The target is a glycerophosphodiester phosphodiesterase from Bacillaceae, a member of an enzyme family that hydrolyzes glycerophosphodiesters. Its binding site is a patch of helices, loops and a strand, where lysines and arginines surround polar and nonpolar side chains.

Target sequence: MIIRPKIFAHRGASRYAPENTFPAFELAYELGADGIELDVQLSKDQIPVIIHDENLRRTTNGSGFVQDYTFEELSQFDAGSWFSKHYQSTKIPSLEQFLRWVEPKNLIVNIELKTNVLEYQGIEEIIDGLINQFNLSDRTIVSSFNDATIRNLRNINEDLTLAWLTKKRWRDITQLLKDIGANDIHIKSTLLPSGMRKSIQEHEIPFRVYTVNRPITMRKCWQLGADGIVTDVPDIAKKTLQ

Starting design, a 78-residue minibinder: MSEEALRELLRIIASAGEISPEEYVDKLEEFAVKYGLYEDESERKSRREMVMEIAKEDPEEAADYYAEMINDLLFEEE

Modelled complex:
Amino acid sequence: MIIRPKIFAHRGASRYAPENTFPAFELAYELGADGIELDVQLSKDQIPVIIHDENLRRTTNGSGFVQDYTFEELSQFDAGSWFSKHYQSTKIPSLEQFLRWVEPKNLIVNIELKTNVLEYQGIEEIIDGLINQFNLSDRTIVSSFNDATIRNLRNINEDLTLAWLTKKRWRDITQLLKDIGANDIHIKSTLLPSGMRKSIQEHEIPFRVYTVNRPITMRKCWQLGADGIVTDVPDIAKKTLQ
Amino acid sequence: MSEEALRELLRIIASAGEISPEEYVDKLEEFAVKYGLYEDESERKSRREMVMEIAKEDPEEAADYYAEMINDLLFEEE
Repeated sequence: MIIRPKIFAHRGASRYAPENTFPAFELAYELGADGIELDVQLSKDQIPVIIHDENLRRTTNGSGFVQDYTFEELSQFDAGSWFSKHYQSTKIPSLEQFLRWVEPKNLIVNIELKTNVLEYQGIEEIIDGLINQFNLSDRTIVSSFNDATIRNLRNINEDLTLAWLTKKRWRDITQLLKDIGANDIHIKSTLLPSGMRKSIQEHEIPFRVYTVNRPITMRKCWQLGADGIVTDVPDIAKKTLQ
Repeated sequence: MSEEALRELLRIIASAGEISPEEYVDKLEEFAVKYGLYEDESERKSRREMVMEIAKEDPEEAADYYAEMINDLLFEEE
């Protein structure tokens, strides 16, 4: 009776391949994910690149800030060896490369804009422009922890699906979402039993839960009517939610 | 949050490998009640119920989940 949550691969199939890279995206698709979640920052030359941290150190052989390198310079880093030697020479993708790859596929795209630590002037227009260039608006969700980013995107595009990301309880969440122009909300799994989650459900606001890797929690998300889960393990999610 | 609350929480966390997962969850709940980390009784019941459902299948997972939840609640002000 309850429709199962959609399965979003968190930075791709990131339990099995290096996060936010094509090996992880390809594997997510092969494992039957309904969508792919990924993180976007801007390079020095204003190219959207797919990487979670503002600093290169954790997921590449480089150091320093993403915003201080051109995309050409970023393409020289190895983004796979940190995960395992099998993935050496994996590259940091651009968002344009990803959108071209995903366009012919039946996948939902969730783009997280990383704007809380660094302000990226013009990122909202750039992202909106790329989504439109590939005609992907009807199957793309743009999310952020930064309410200003959500407001800016809504001012640019009245039709795009925007999701507020939060790990905190907020009073009067329905009004907050209206005020910032968000359609949907993405909540941390520890908020599942909260009064806020109950309010979200009662007002029929689509919600997705991150990061959900354990079958027990996946089944709970299904029971509670989550529209989606964001998971490192799309294979386990596919098996669990069948 | 007070220095006393933080010290108490750290003491409970340090006991995780020395006591059963069930005892660990109970200590964390007593902490949460003592420091008023729940919005109301309905939230308290809902959180305990979810933790206990997990515990039926995996007590250590339930303990880890509840500890993460308490940590999130304690530092929510940030």

All structures and binding effects described here come from computational prediction, not from laboratory measurement. Each mutant carries one replacement in the binder and is compared with the parent, the best design up to that point.

## Glutamate 76 to glutamine

Incorporating the replacement of glutamate 76 to glutamine is predicted to reduce affinity sharply. In the parent, this loop residue lies against target Lys168 and Arg169, forming a salt bridge with Arg169 and a hydrogen bond to its backbone. The mutant cannot be placed reliably on the target. Because glutamine is similar in size but neutral, the negative charge probably matters.

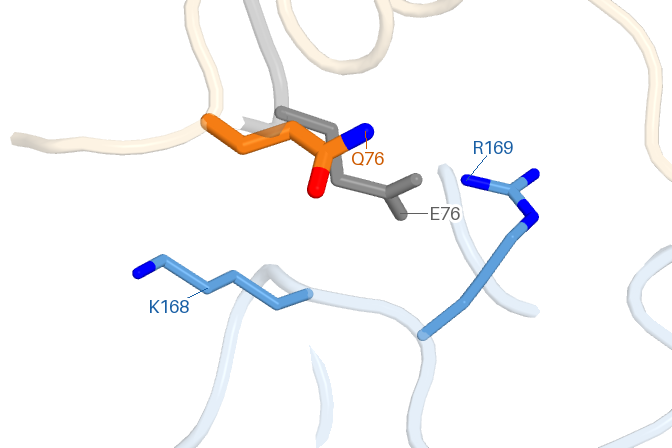
Glutamate 76 to glutamine beside target Lys168 and Arg169, with the old side chain gray, the new one orange and target residues blue. These views use one predicted model apiece and draw its polar contacts as dashes; some don't hold up in repeat predictions, and the text doesn't count them.

## Methionine 50 to phenylalanine

When methionine 50 is changed to phenylalanine, predicted binding improves. Both side chains extend from helix 3 to target Leu192, Pro193 and Lys220, and the rigid ring may fill this largely nonpolar surface better. Elsewhere, binder Glu43 and Tyr65 gain hydrogen bonds to the target backbone, and Asp58 pairs with target Arg214. Binder Arg47 moves away from target Arg169 and Pro193, while Leu37 loses its backbone hydrogen bond to Arg169. This mutant becomes the parent.

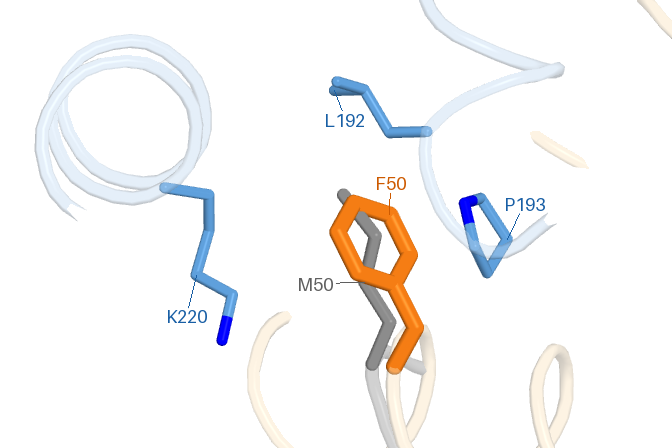
Methionine 50 to phenylalanine, with target Leu192, Pro193 and Lys220.

## Glutamate 57 to lysine

Were the binder to change glutamate 57 to lysine, the predicted result would be a large loss of binding. The helix 3 glutamate rests on target Ile216 and forms a salt bridge with Arg219. The mutant has no dependable binding position, plausibly because lysine turns that attraction into repulsion.

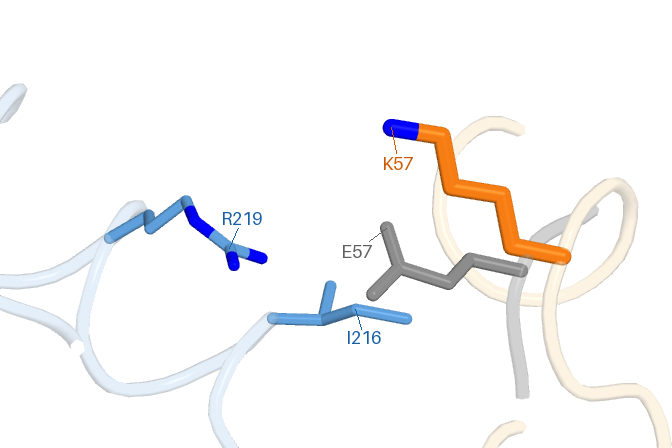
Glutamate 57 to lysine, with target Ile216 and Arg219.

## Glutamate 61 to aspartate

Changing glutamate 61 to aspartate gives a much worse predicted binder. From helix 4, the glutamate contacts target Arg214 and hydrogen bonds to Thr217, whereas the mutant's placement is uncertain. Aspartate keeps the charge but is one carbon shorter, which suggests that reach is important here.

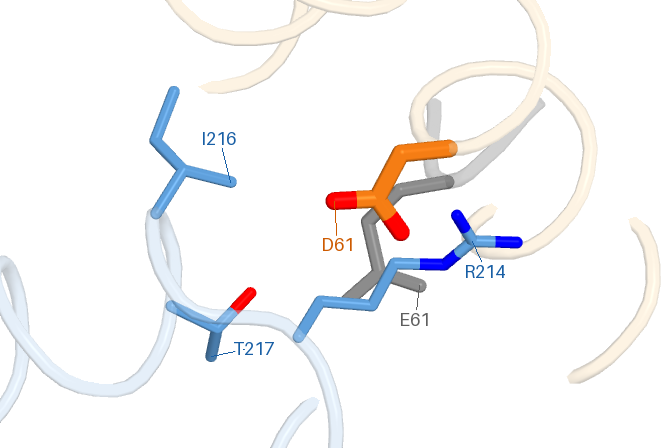
Glutamate 61 to aspartate, with target Arg214, Ile216 and Thr217.

## Glutamate 39 to aspartate

The replacement of glutamate 39 to aspartate counts as neutral for predicted binding. Either acid forms a salt bridge from this loop to target Arg169, and binder Glu53 gains contact with target Lys220. The loop may be flexible enough to accommodate a shorter side chain. The parent is retained.

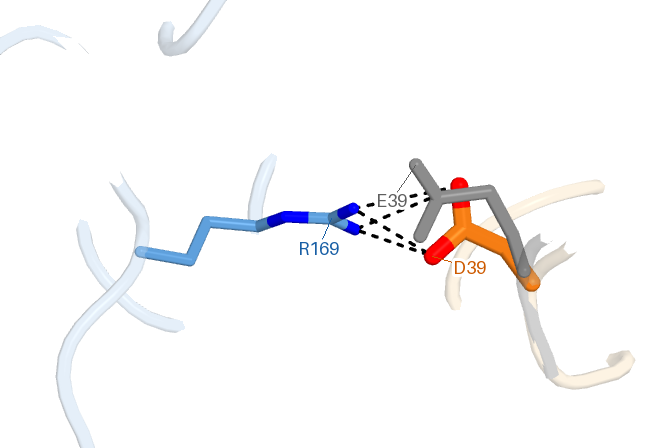
Glutamate 39 to aspartate, with target Arg169.

## Glutamate 61 to leucine

Overall, glutamate 61 to leucine is a predicted setback. Leucine still lies against target Arg214 but cannot hydrogen bond to Thr217. Together with the aspartate mutant, this suggests that the position benefits from both length and a polar tip. The contacts do not explain why leucine fares less badly than aspartate.

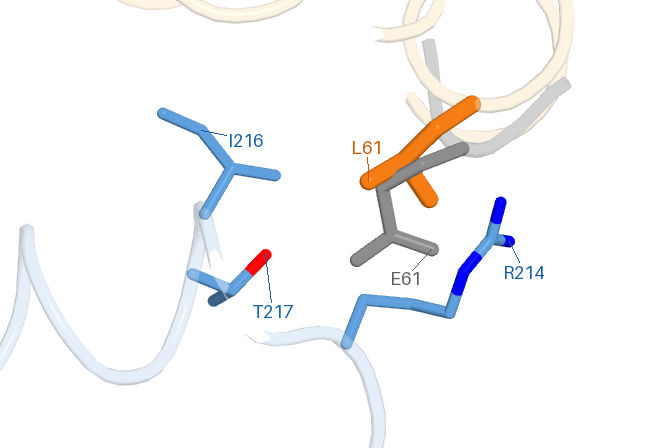
Glutamate 61 to leucine, with target Arg214, Ile216 and Thr217.

## Aspartate 72 to arginine

Incorporating the change of aspartate 72 to arginine is expected to reduce affinity greatly. The helix 4 aspartate forms salt bridges with target Lys167 and Lys188, while arginine makes no lasting contact, probably because these lysines repel it. Binder Tyr65 and Met69 also lose interactions with target Thr190, although Arg47 regains contact with target Pro193.

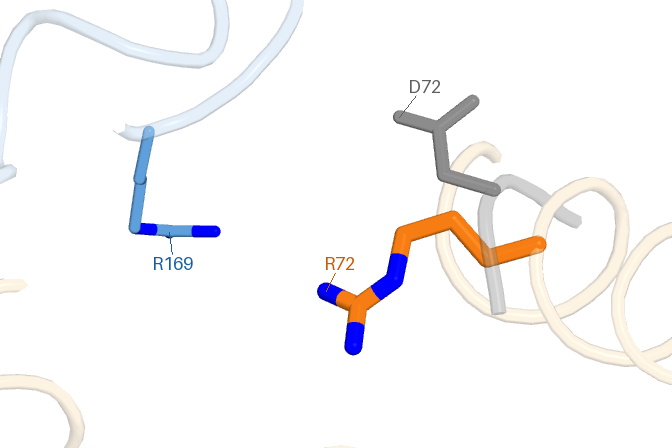
Aspartate 72 to arginine near target Arg169, with the old binder superimposed on the new pose.

## Serine 46 to valine

When serine 46 is changed to valine, modelled binding is greatly weakened. This helix 3 serine hydrogen bonds to target Lys198 and the backbone of Pro193. Valine contacts Pro193, Ser194 and Lys198 but has no hydroxyl, and binder Tyr65 also loses its hydrogen bond to target Thr190. Nonpolar contact appears to be a poor substitute for these bonds.

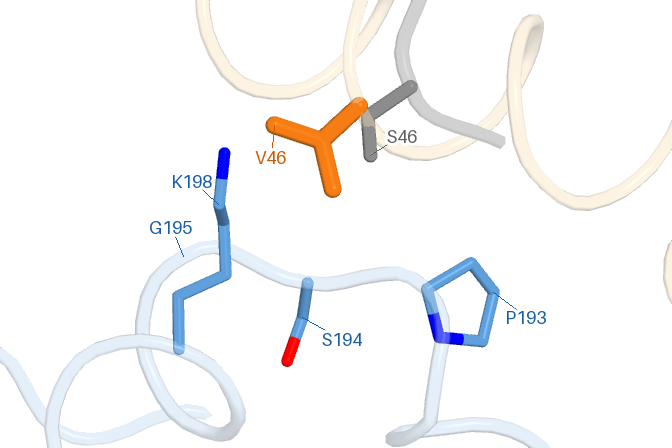
Serine 46 to valine, with target Pro193, Ser194, Gly195 and Lys198.

## Glutamate 39 to lysine

Were the parent to change glutamate 39 to lysine, a loss of binding would be expected. The salt bridge with target Arg169 gives way to a glancing contact. Binder Leu37 and Arg47 gain hydrogen bonds, but Arg47 also approaches the like charge of target Arg169, and binder Glu43, Asp58 and Glu61 lose polar interactions. Since aspartate is tolerated, charge seems more important than length here.

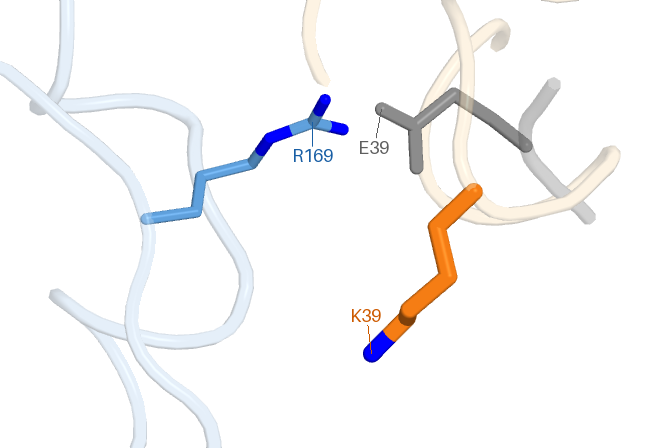
Glutamate 39 to lysine near target Arg169, with the old binder superimposed on the new pose.

## Glutamate 78 to aspartate

Changing glutamate 78 to aspartate gives essentially no change in predicted binding. The C-terminal glutamate has no persistent target contact, and aspartate only grazes target Phe145 and Lys167. Neither appears to contribute much, and the parent is kept.

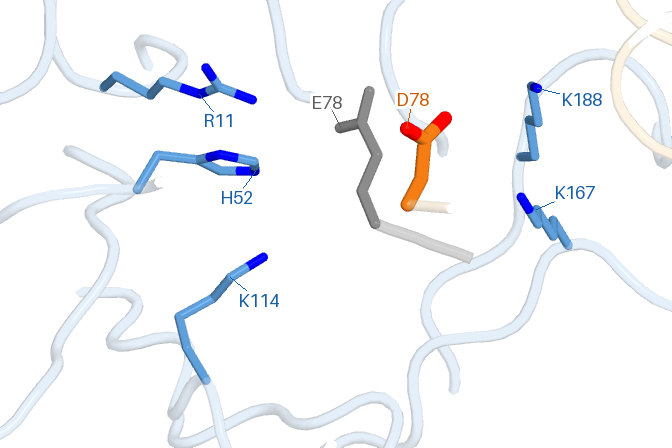
Glutamate 78 to aspartate, with target residues including Lys114, Lys167 and Lys188.

## Tyrosine 65 to isoleucine

The replacement of tyrosine 65 to isoleucine can be called neutral for modelled binding. The helix 4 tyrosine lies against target Thr190 and Pro193 and hydrogen bonds to the Thr190 backbone, whereas isoleucine only brushes Thr190 and Thr217. Other binder residues may compensate: Met69 reaches target Pro193, Asp72 hydrogen bonds to Thr190, and Glu76 forms a salt bridge with Arg169. Tyrosine is retained.

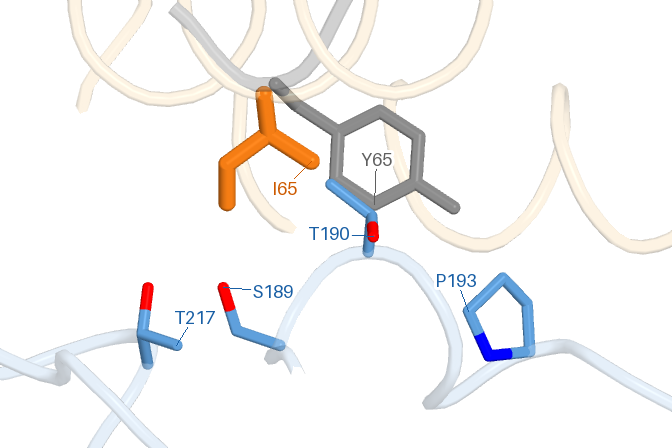
Tyrosine 65 to isoleucine, with target Ser189, Thr190, Pro193 and Thr217.

## Glutamate 77 to glutamine

In summary, glutamate 77 to glutamine is predicted to be a neutral change. Neither residue engages the target consistently from this loop position, although binder Glu43 gains contact with target Ser194. The contrast with neighboring Glu76 suggests that a charge matters most where it has a partner. The parent stays.

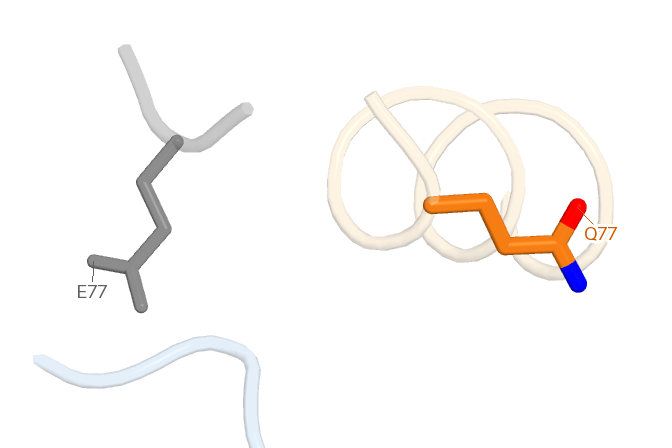
Glutamate 77 to glutamine, with the old binder superimposed on the new pose and no target residue close enough to draw.

## Arginine 47 to tyrosine

Incorporating the change of arginine 47 to tyrosine is predicted to boost affinity greatly. The helix 3 arginine makes only marginal contact with target Pro193, while tyrosine settles against Pro193 and Ser194. Aromatic rings pair well with proline, and removing a positive charge may also suit this basic site.

The binder shifts on the target, so the gain may not be purely local. Binder Leu37 regains its hydrogen bond to target Arg169, and Glu43 and Ser46 gain contact with target Ser194 and Pro193, respectively. The salt bridge from binder Asp58 is lost, as are the hydrogen bonds from Glu61 and Tyr65 to target Thr217 and Thr190. This mutant becomes the parent.

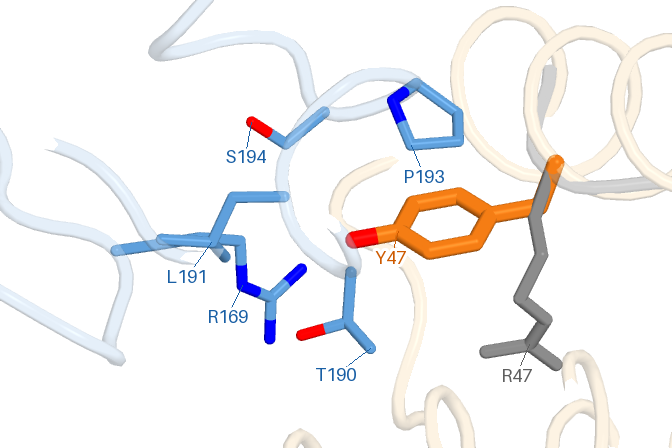
Arginine 47 to tyrosine, with target Arg169, Thr190, Leu191, Pro193 and Ser194.

## Phenylalanine 50 to methionine

When phenylalanine 50 is returned to methionine, predicted binding weakens. Target Leu192, Pro193 and Lys220 remain in contact, but binder Tyr65 loses a hydrogen bond to target Ser189. Phenylalanine is thus favored with either arginine or tyrosine at position 47, probably through a closer fit, and it is retained.

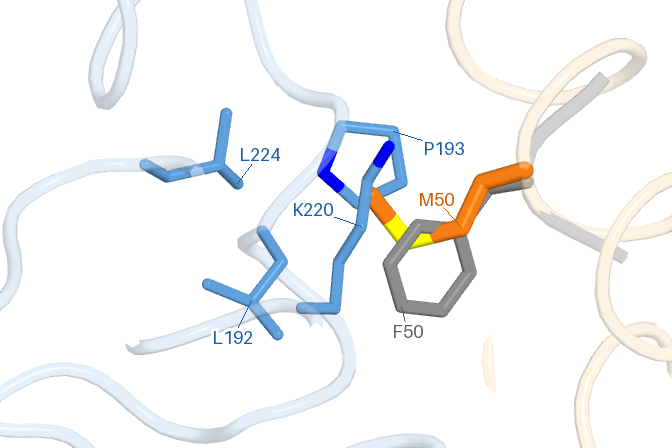
Phenylalanine 50 to methionine, with target Leu192, Pro193, Lys220 and Leu224.

## Phenylalanine 75 to histidine

Were the binder to change phenylalanine 75 to histidine, no appreciable change in binding would be expected. Neither ring maintains contact with the target from this helix 4 position, which likely explains the tolerance. The parent is unchanged.

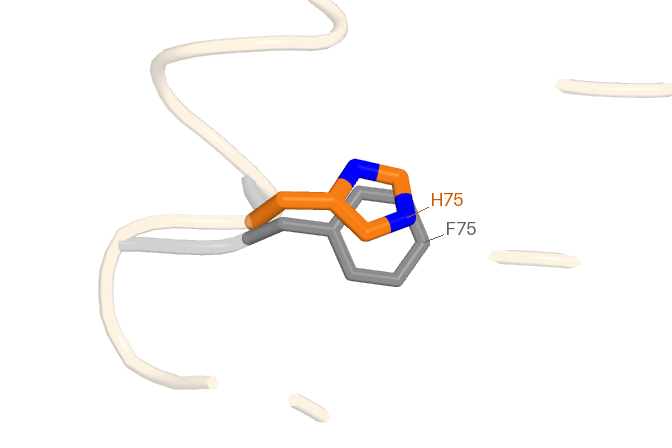
Phenylalanine 75 to histidine, with no target residue close enough to draw.

## Tyrosine 65 to phenylalanine

Changing tyrosine 65 to phenylalanine leaves predicted binding about the same. Phenylalanine still rests on target Ser189 and Thr190 but loses the hydrogen bonds to the Ser189 side chain and backbone. As with isoleucine, the hydroxyl appears dispensable. Tyrosine is kept.

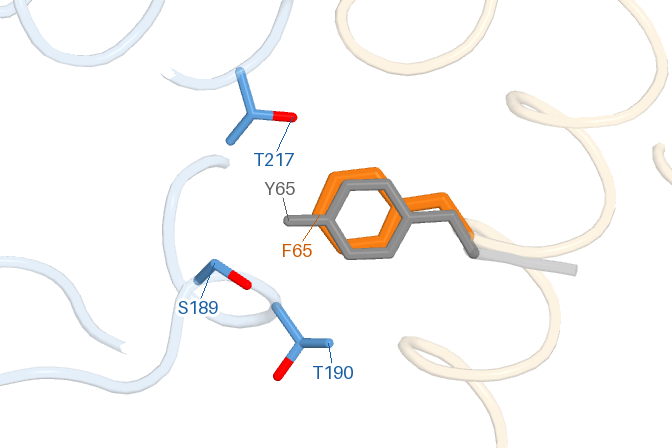
Tyrosine 65 to phenylalanine, with target Ser189, Thr190 and Thr217.

## Final design and target preferences

The best design combines methionine 50 to phenylalanine with arginine 47 to tyrosine. Its interface is modelled with confidence, and its predicted binding is far better than that of the starting design.

Final sequence: MSEEALRELLRIIASAGEISPEEYVDKLEEFAVKYGLYEDESERKSYREFVMEIAKEDPEEAADYYAEMINDLLFEEE

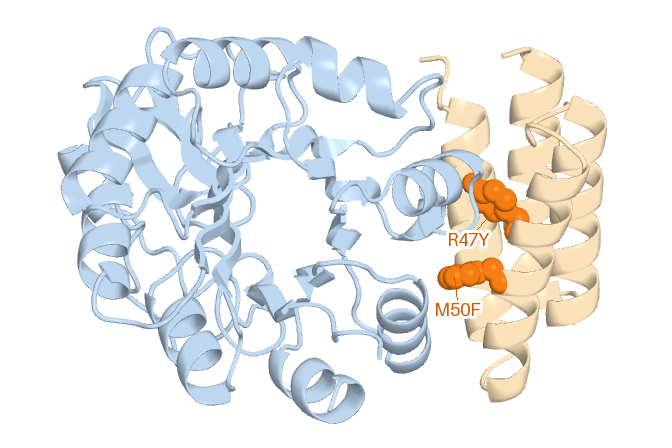
The final complex, with the target pale blue, the binder pale orange and the side chains that differ from the start shown as orange spheres.

The predictions favor aromatic side chains at binder positions 47 and 50, around target Pro193, with a hydrogen-bonding serine at position 46. Around this center they favor acids facing the target's basic residues: Glu57 at Arg219, Glu61 at Arg214, Asp72 at Lys188 and Glu76 at Arg169. Binder position 39 accepts either acid, although it makes no steady contact in the final complex. Binder Glu43, Ile54, Glu68, Met69 and Leu73 also line the interface but remain untested, while positions 65, 75, 77 and 78 tolerate the replacements tried.

The predictions disfavor positive charge at binder positions 39, 57 and 72, a neutral amide at 76, a shorter acid or leucine at 61, and valine in place of the serine at 46.